# Substitutions in an antibody Fv against a ParE-like toxin domain

The target was a bacterial ParE-like toxin domain-containing protein: MNHFTISEFWFHYQQLPKDIRNLADKNFELLRSNPCHPSVRLKKVGNFWSARIGLLYRALAKERAEGLVWFWIGSHHHYDEIIESKE

The starting binder was an antibody Fv: VH: EVQLVESGGGLVQPGGSLRLSCAASGFTFDLSSMNWVRQAPGKGLEWVGQIGPKIVDYTTHYAESVKGRFTISRDDSKNSLYLQMNSLKTEDTAVYYCARLDFTGGRVSVYWGQGTTVTVSS VL: DIVMTQTPLSLSVTPGQPASISCKSSQSLGTPFRSGLFNWVLQKPGQSPQRLIYEVSNRYSGVPDRFSGSGSGTDFTLKISRVEAEDVGVYYCMQGIIGFTFGQGTKLEIK

Folding the sequences together gives this model.
Amino acid sequence: MNHFTISEFWFHYQQLPKDIRNLADKNFELLRSNPCHPSVRLKKVGNFWSARIGLLYRALAKERAEGLVWFWIGSHHHYDEIIESKE
Amino acid sequence: EVQLVESGGGLVQPGGSLRLSCAASGFTFDLSSMNWVRQAPGKGLEWVGQIGPKIVDYTTHYAESVKGRFTISRDDSKNSLYLQMNSLKTEDTAVYYCARLDFTGGRVSVYWGQGTTVTVSS
Amino acid sequence: DIVMTQTPLSLSVTPGQPASISCKSSQSLGTPFRSGLFNWVLQKPGQSPQRLIYEVSNRYSGVPDRFSGSGSGTDFTLKISRVEAEDVGVYYCMQGIIGFTFGQGTKLEIK
């Protein structure tokens, strides 16, 4: 399974605390080598895919024919708002 | 094949306004982040701004030099990207490129239009 | 913001000789996942920019194998093993992590 980002993901990424950016980097490296790794916990949620970034942060992707396209990363609180607004 | 065709450039006085358009084809426009990049005469490339797809609520980002004066919009039903430029300055004189930038994980789709020229001069 | 600094800004090369262009970022581009947002583009005289190298080291389709990219962290290099006349133009590095930023450009000319 291939993983892509759109540049909007990176605008959200730059708003994260430094330690969370470092953890995100680590977890996204693991996505490429071991997507089932417990720290990543990649799962499908409605029409999205979700990955964990520590206890309080999440990342979201949408599935395309070529793989998963990551469009957002942020706090668990904001994640709940996005999941509710999905189409 | 991906095609990006800019239009709407021209000569305008300082303080004036201009609207640029970009017609897109050959890719899934409504899933793409779209960008404007400019190049002043004899100078390098400068990113102007970006508009995201519907899934991120068409969120926009702008370079500091244009914030508050330029507005990026899109119409997914027409596969079209727009740049509304207000309060134009002589420093805004440039060729303006429409660019699709999809990232990474083994493929980067970077496509550029041919550009449209904006001249801001008294 | 991430500042991209290219050296040299101008390069004059005899055909058949190698060329090397350096690009330094003001912040580490980090792990291989993040460095995938590092690209090289070429703008030939009178043309719009065109894609050259993606993900630091991968050539786009149609790019001759005399072009190679390398680097990590803050330091990236584009090499042309044997410069040809069609290689003239301005080379830009760019990153897409925090907005887009481009290097100043390196103008390649033939002696």

Binder residues carry H: for the heavy chain or L: for the light chain, and target residues have no prefix. Numbering is sequential along each chain. All structures and outcomes were computed from predictions of the interface, and none was measured.

The site centred on the helix from Ser7 to Gln14. On one side, CDR-L1 met a second helix bearing Asp25, Phe28 and Glu29. On the other, CDR-H2 reached the strand residues Lys62 and Phe71.

## H:Thr104Glu

H:Thr104, in CDR-H3, only grazed Phe4. Against the target, H:Thr104Glu made for an essentially unchanged binder in the prediction. The glutamate found no stable partner, and giving up so marginal a contact apparently cost little.

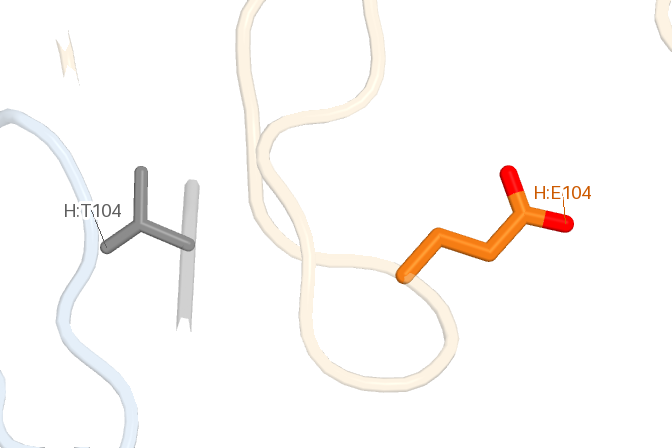
H:Thr104Glu, with the old binder laid onto the new pose, the old side chain gray and the new orange; target residues, blue in other close-ups, are too distant to appear. Only one of the repeated predictions is pictured each time, with dashes for its possible hydrogen bonds; the discussion ignores those that don't recur across predictions.

## L:Thr31Ser

L:Thr31, in CDR-L1, rested against Asp25. The bottom line on L:Thr31Ser was that predicted binding was unaffected. Serine kept that contact, suggesting that the threonine methyl group was dispensable. The starting design remained the running best.

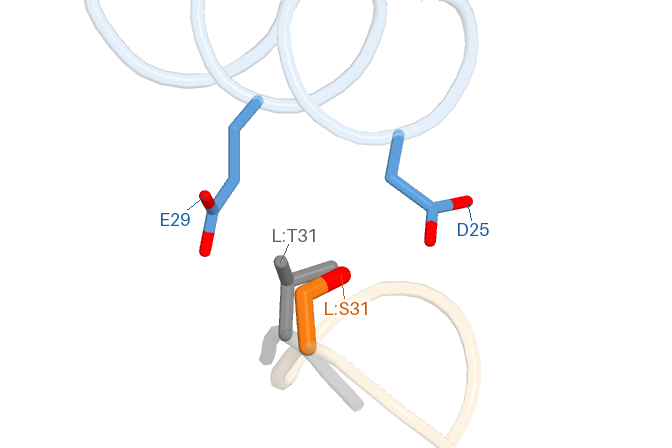
L:Thr31Ser beside Asp25 and Glu29.

## L:Ile98Gly

L:Ile98, in CDR-L3, lay against Gln14. When glycine was introduced, the computed verdict for binding was a large improvement, and this mutant became the running best. Glycine only brushed Trp10 and Phe11, so the contacts did not explain the gain. Removing a branched side chain may have relieved crowding or freed the loop backbone.

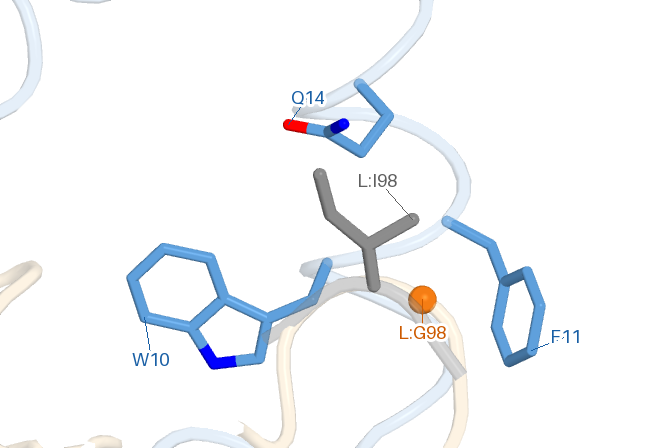
L:Ile98Gly with Trp10, Phe11 and Gln14.

## H:Ile55Leu

In the running best, H:Ile55 of CDR-H2 leaned on Lys62. The H:Ile55Leu mutant was predicted to bind tighter than that design and was carried forward. Leucine touched Phe71 as well as Lys62. Branching farther from the backbone probably fitted it better between the aromatic ring and the lysine's aliphatic stem.

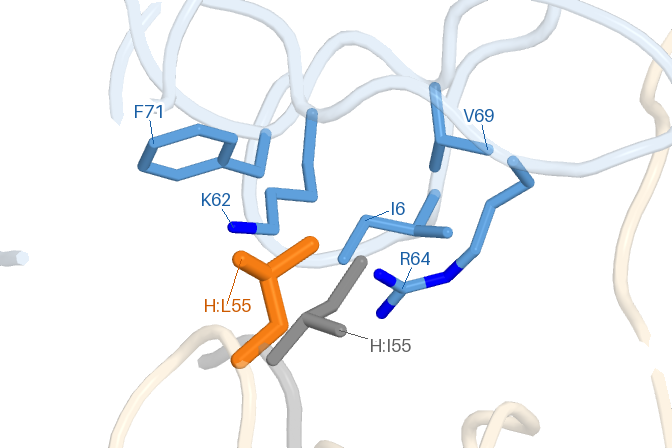
H:Ile55Leu among Ile6, Lys62, Arg64, Val69 and Phe71.

## L:Pro32Lys

L:Pro32, in CDR-L1, sat against Glu29. Per the model, L:Pro32Lys probably did not alter affinity, and proline stayed. Lysine also touched Glu29 but formed no salt bridge, while neighbouring L:Thr31 lost Asp25. An opposite charge nearby was apparently not enough to help.

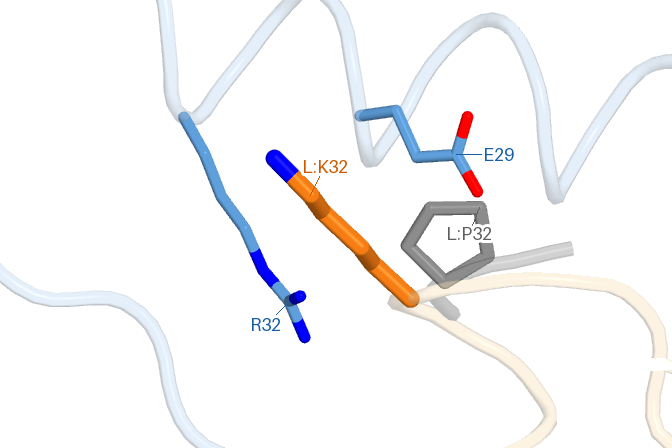
L:Pro32Lys near Glu29 and Arg32.

## H:Asp102Ile

H:Asp102, in CDR-H3, made only glancing contact with Ser7. H:Asp102Ile made for a far worse predicted binder and was discarded. Isoleucine had no lasting target contact; elsewhere, H:Phe103 gained Ile6 and L:Ile97 lost Tyr13. These shifts hardly explained so large a loss. The aspartate may have supported the loop's shape through polar interactions within the antibody.

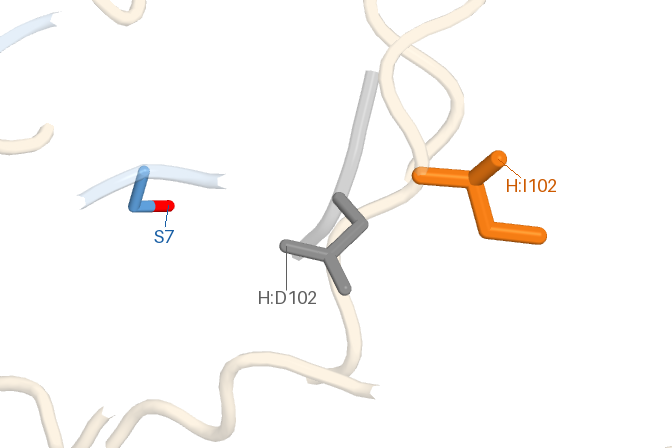
H:Asp102Ile beside Ser7.

## H:Thr104Gln

By this stage H:Thr104 was seated against Phe4. For H:Thr104Gln, the bottom line was about the same modelled binding, so the running best stood. Glutamine preserved the Phe4 contact, and its longer polar side chain seemed to add nothing.

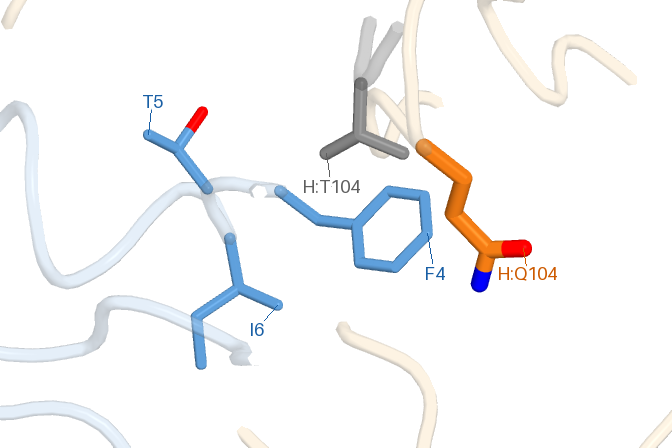
H:Thr104Gln with Phe4, Thr5 and Ile6.

## H:Leu55Phe and L:Phe33Asp

H:Leu55 touched Lys62 and Phe71, while L:Phe33 of CDR-L1 nestled among Thr5, Phe9, Trp10, Asp25 and Phe28. With H:Leu55Phe and L:Phe33Asp introduced together, the predicted verdict was impairment, and neither was kept.

H:Phe55 added contacts with Ile6 and Arg64. L:Asp33 formed a salt bridge with Arg32, but lost the ring's packing and lay near the like-charged Glu29. Vacating an aromatic patch was a plausible cause, although the pairing left each substitution's share unknown.

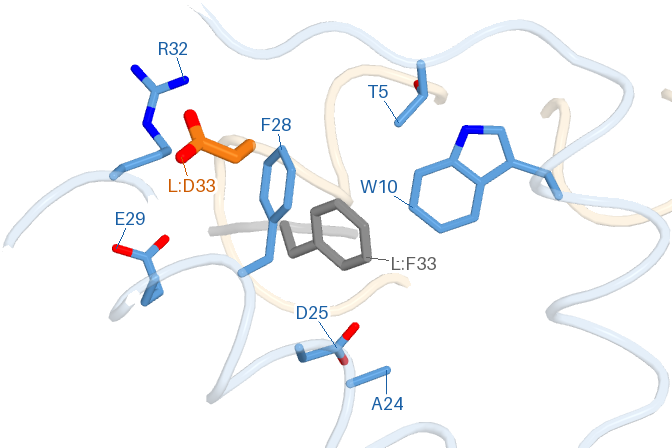
L:Phe33Asp with Thr5, Trp10, Asp25, Phe28, Glu29 and Arg32.

## H:Thr104Ser and H:Gly106Phe

In CDR-H3, H:Thr104 lay against Phe4, and H:Gly106 had no consistent target partner. The mutant with H:Thr104Ser and H:Gly106Phe was predicted to bind tighter than the running best and replaced it.

Serine only skimmed Phe4, but the new ring covered His3, Phe4, Thr5 and Phe28. H:Leu55 also gained Val69 and a backbone hydrogen bond to Lys62, while H:Asp57 lost a salt bridge with Lys86. Burying more surface probably helped, though neither substitution was tested alone.

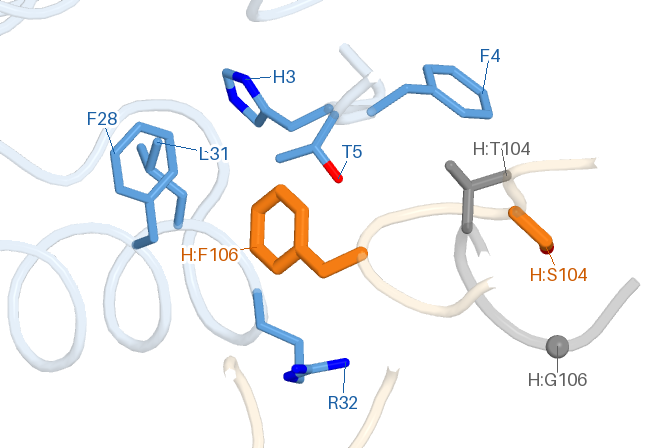
H:Gly106Phe and H:Thr104Ser near His3, Phe4, Thr5 and Phe28, with the old binder laid onto the new pose.

## H:Phe103Tyr

H:Phe103, in CDR-H3, contacted Thr5, Ile6, Ser7 and Trp10. According to the model, H:Phe103Tyr probably lowered affinity, so phenylalanine stayed. Tyrosine kept those contacts and added a hydrogen bond to Ser7, but the backbone bonds from H:Gly105 to Thr5 and from H:Leu55 to Lys62 disappeared. Accommodating the hydroxyl may have shifted the surrounding loops.

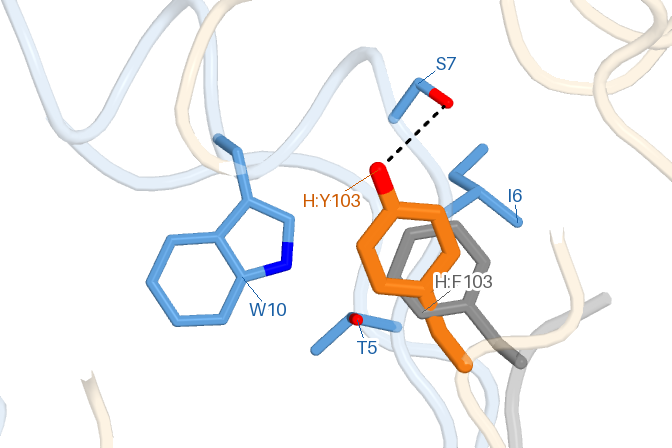
H:Phe103Tyr with Thr5, Ile6, Ser7 and Trp10.

## H:Phe103Leu and L:Arg34Tyr

H:Phe103 lay across Thr5, Ile6, Ser7 and Trp10. L:Arg34 of CDR-L1, though near the like-charged Arg21, formed a salt bridge with Asp25 and hydrogen bonds to Tyr13 and Asn22. Together, H:Phe103Leu and L:Arg34Tyr made for a far worse modelled binder and were dropped.

Leucine retained only Ile6. Tyrosine rested on Trp10, Tyr13 and Asp25 without the arginine's polar bonds. Reduced packing, the lost bonds or both could have been responsible.

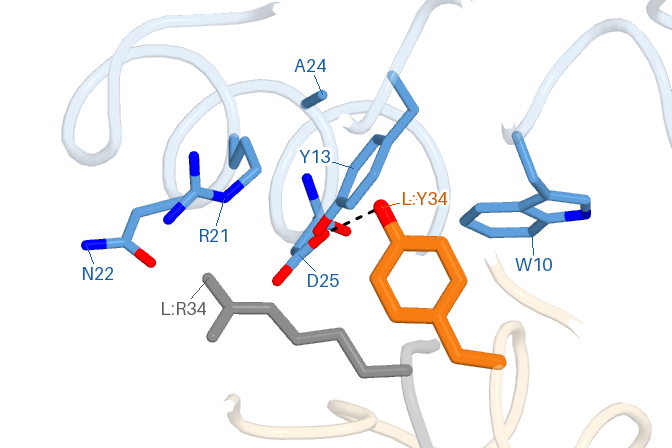
L:Arg34Tyr among Trp10, Tyr13, Arg21, Asn22 and Asp25.

## H:Ser33His

H:Ser33, in CDR-H1, scarcely reached Ser7. The upshot of H:Ser33His was no real change in predicted binding, and it was not adopted. Histidine touched Ile6 and Ser7 and hydrogen-bonded to the Glu8 backbone. However, H:Phe103 lost Trp10 and L:Thr31 lost its packing against Asp25, so gains and losses may have cancelled.

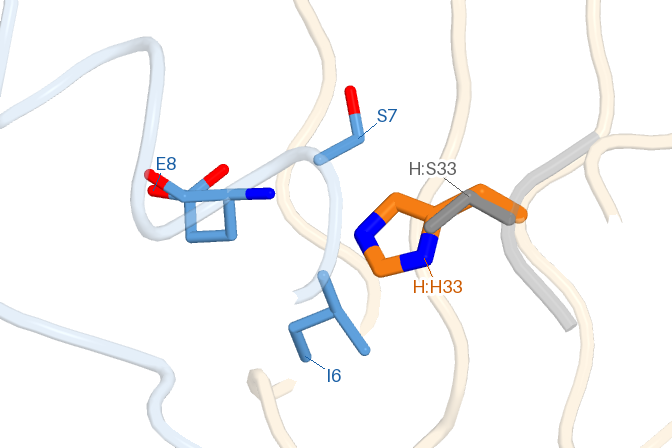
H:Ser33His beside Ile6, Ser7 and Glu8.

## H:Gly105Asp and L:Leu37Gly

H:Gly105 of CDR-H3 was hydrogen-bonded to Thr5, backbone to backbone, and L:Leu37 of CDR-L1 touched Trp10. Once H:Gly105Asp and L:Leu37Gly were introduced, the computed verdict was impaired binding, and the running best stood.

The aspartate formed a salt bridge with Arg32, and its backbone paired with His3 in place of Thr5. H:Phe106 lost Phe4, and L:Gly37 did not hold Trp10. A displaced heavy loop or a less covered tryptophan may have outweighed the new charge pair.

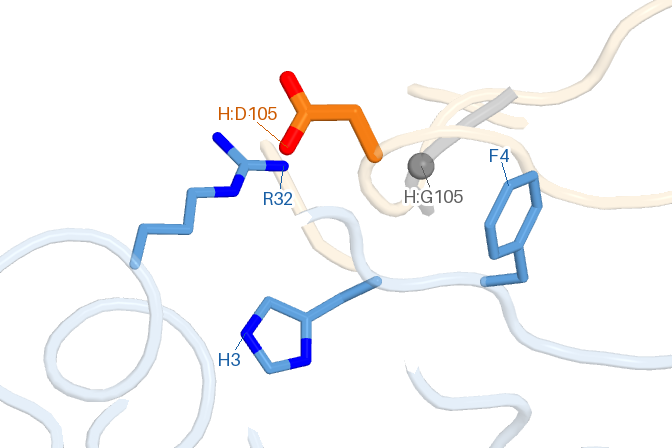
H:Gly105Asp with His3, Phe4 and Arg32.

## L:Phe33Glu

L:Phe33 was now surrounded by Thr5, Phe9, Trp10, Tyr13, Asp25, Phe28 and Glu29, with a backbone hydrogen bond to Glu29. The L:Phe33Glu mutant was predicted to bind far more weakly than the running best and was rejected. Glutamate held no stable target contact. As the earlier aspartate had hinted, a carboxylate probably suited neither the aromatic pocket nor its acidic rim.

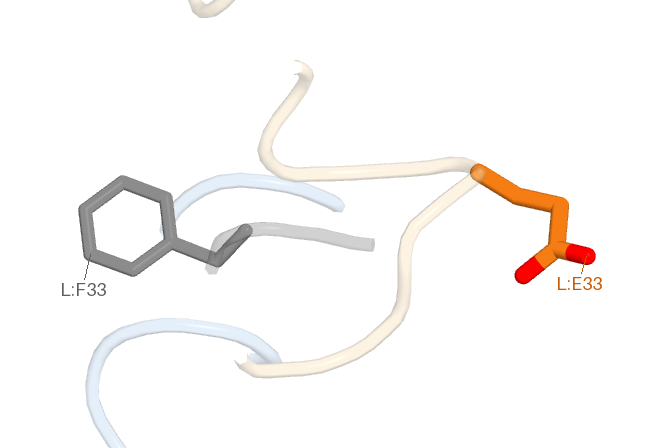
L:Phe33Glu, with the old binder laid onto the new pose and no target residue near enough to draw.

## H:Leu31Phe and L:Gly99Asp

H:Leu31 of CDR-H1 lightly touched Glu66, and L:Gly99 of CDR-L3 grazed Phe11. Per the model, H:Leu31Phe with L:Gly99Asp probably left affinity unaltered, and the pair was not kept. Phenylalanine reached Arg64 and Val69, and aspartate lay against Phe11. Losing the backbone hydrogen bonds of H:Leu55 and H:Gly105 may have offset these gains.

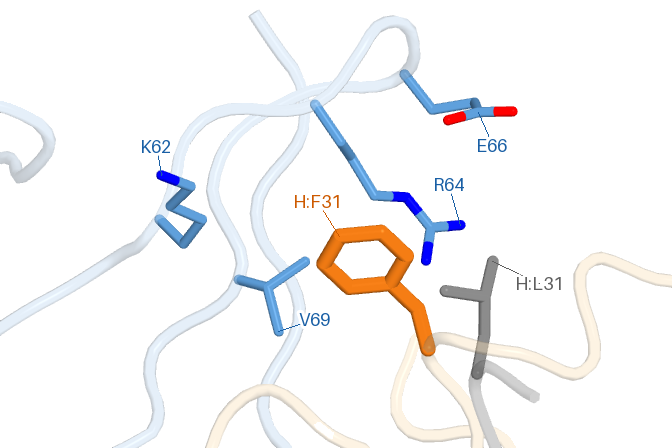
H:Leu31Phe with Lys62, Arg64, Glu66 and Val69.

## The overall best design

The best design combined L:Ile98Gly, H:Ile55Leu, H:Thr104Ser and H:Gly106Phe: VH: EVQLVESGGGLVQPGGSLRLSCAASGFTFDLSSMNWVRQAPGKGLEWVGQIGPKLVDYTTHYAESVKGRFTISRDDSKNSLYLQMNSLKTEDTAVYYCARLDFSGFRVSVYWGQGTTVTVSS VL: DIVMTQTPLSLSVTPGQPASISCKSSQSLGTPFRSGLFNWVLQKPGQSPQRLIYEVSNRYSGVPDRFSGSGSGTDFTLKISRVEAEDVGVYYCMQGIGGFTFGQGTKLEIK

Its interface was modelled with confidence, and it was predicted to bind far better than the starting design.

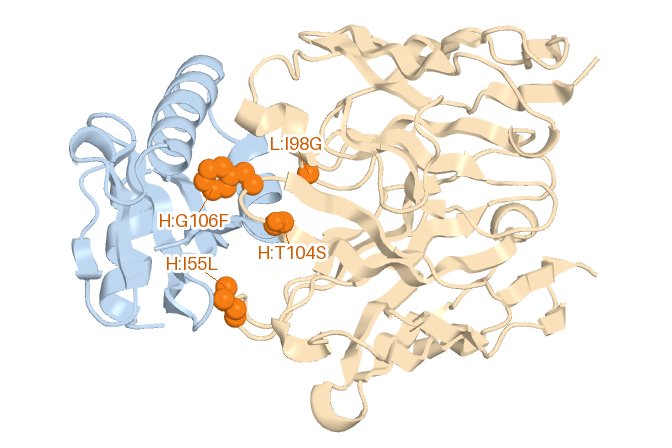
The whole final complex, with the target pale blue, the binder pale orange and side chains that differ from the start as orange spheres.

## What this target wants from a binder

The predictions favored phenylalanines around the target's aromatic surface: L:Phe33 between the helices, H:Phe103 against Ile6 and Trp10, and H:Phe106, introduced with H:Ser104, over Phe4 and Phe28. They preferred leucine to isoleucine at H:55 and, strongly, glycine to isoleucine at L:98.

Polar contacts framed this core in the favored design. L:Arg34 paired with Asp25, and the H:Gly105 backbone with that of Thr5. The framework residues H:Gln50 and H:His61, never varied, bonded to Ser7 and Glu8 and joined H:Trp47 around Phe11.

The predictions argued against an acid at L:33, tyrosine at H:103, and isoleucine in place of H:Asp102, despite that aspartate's slight contact. They also disfavored H:Phe103Leu with L:Arg34Tyr, and H:Gly105Asp with L:Leu37Gly. Position H:104 tolerated varied polar side chains, while new contacts elsewhere often brought no predicted benefit when established ones were lost in exchange.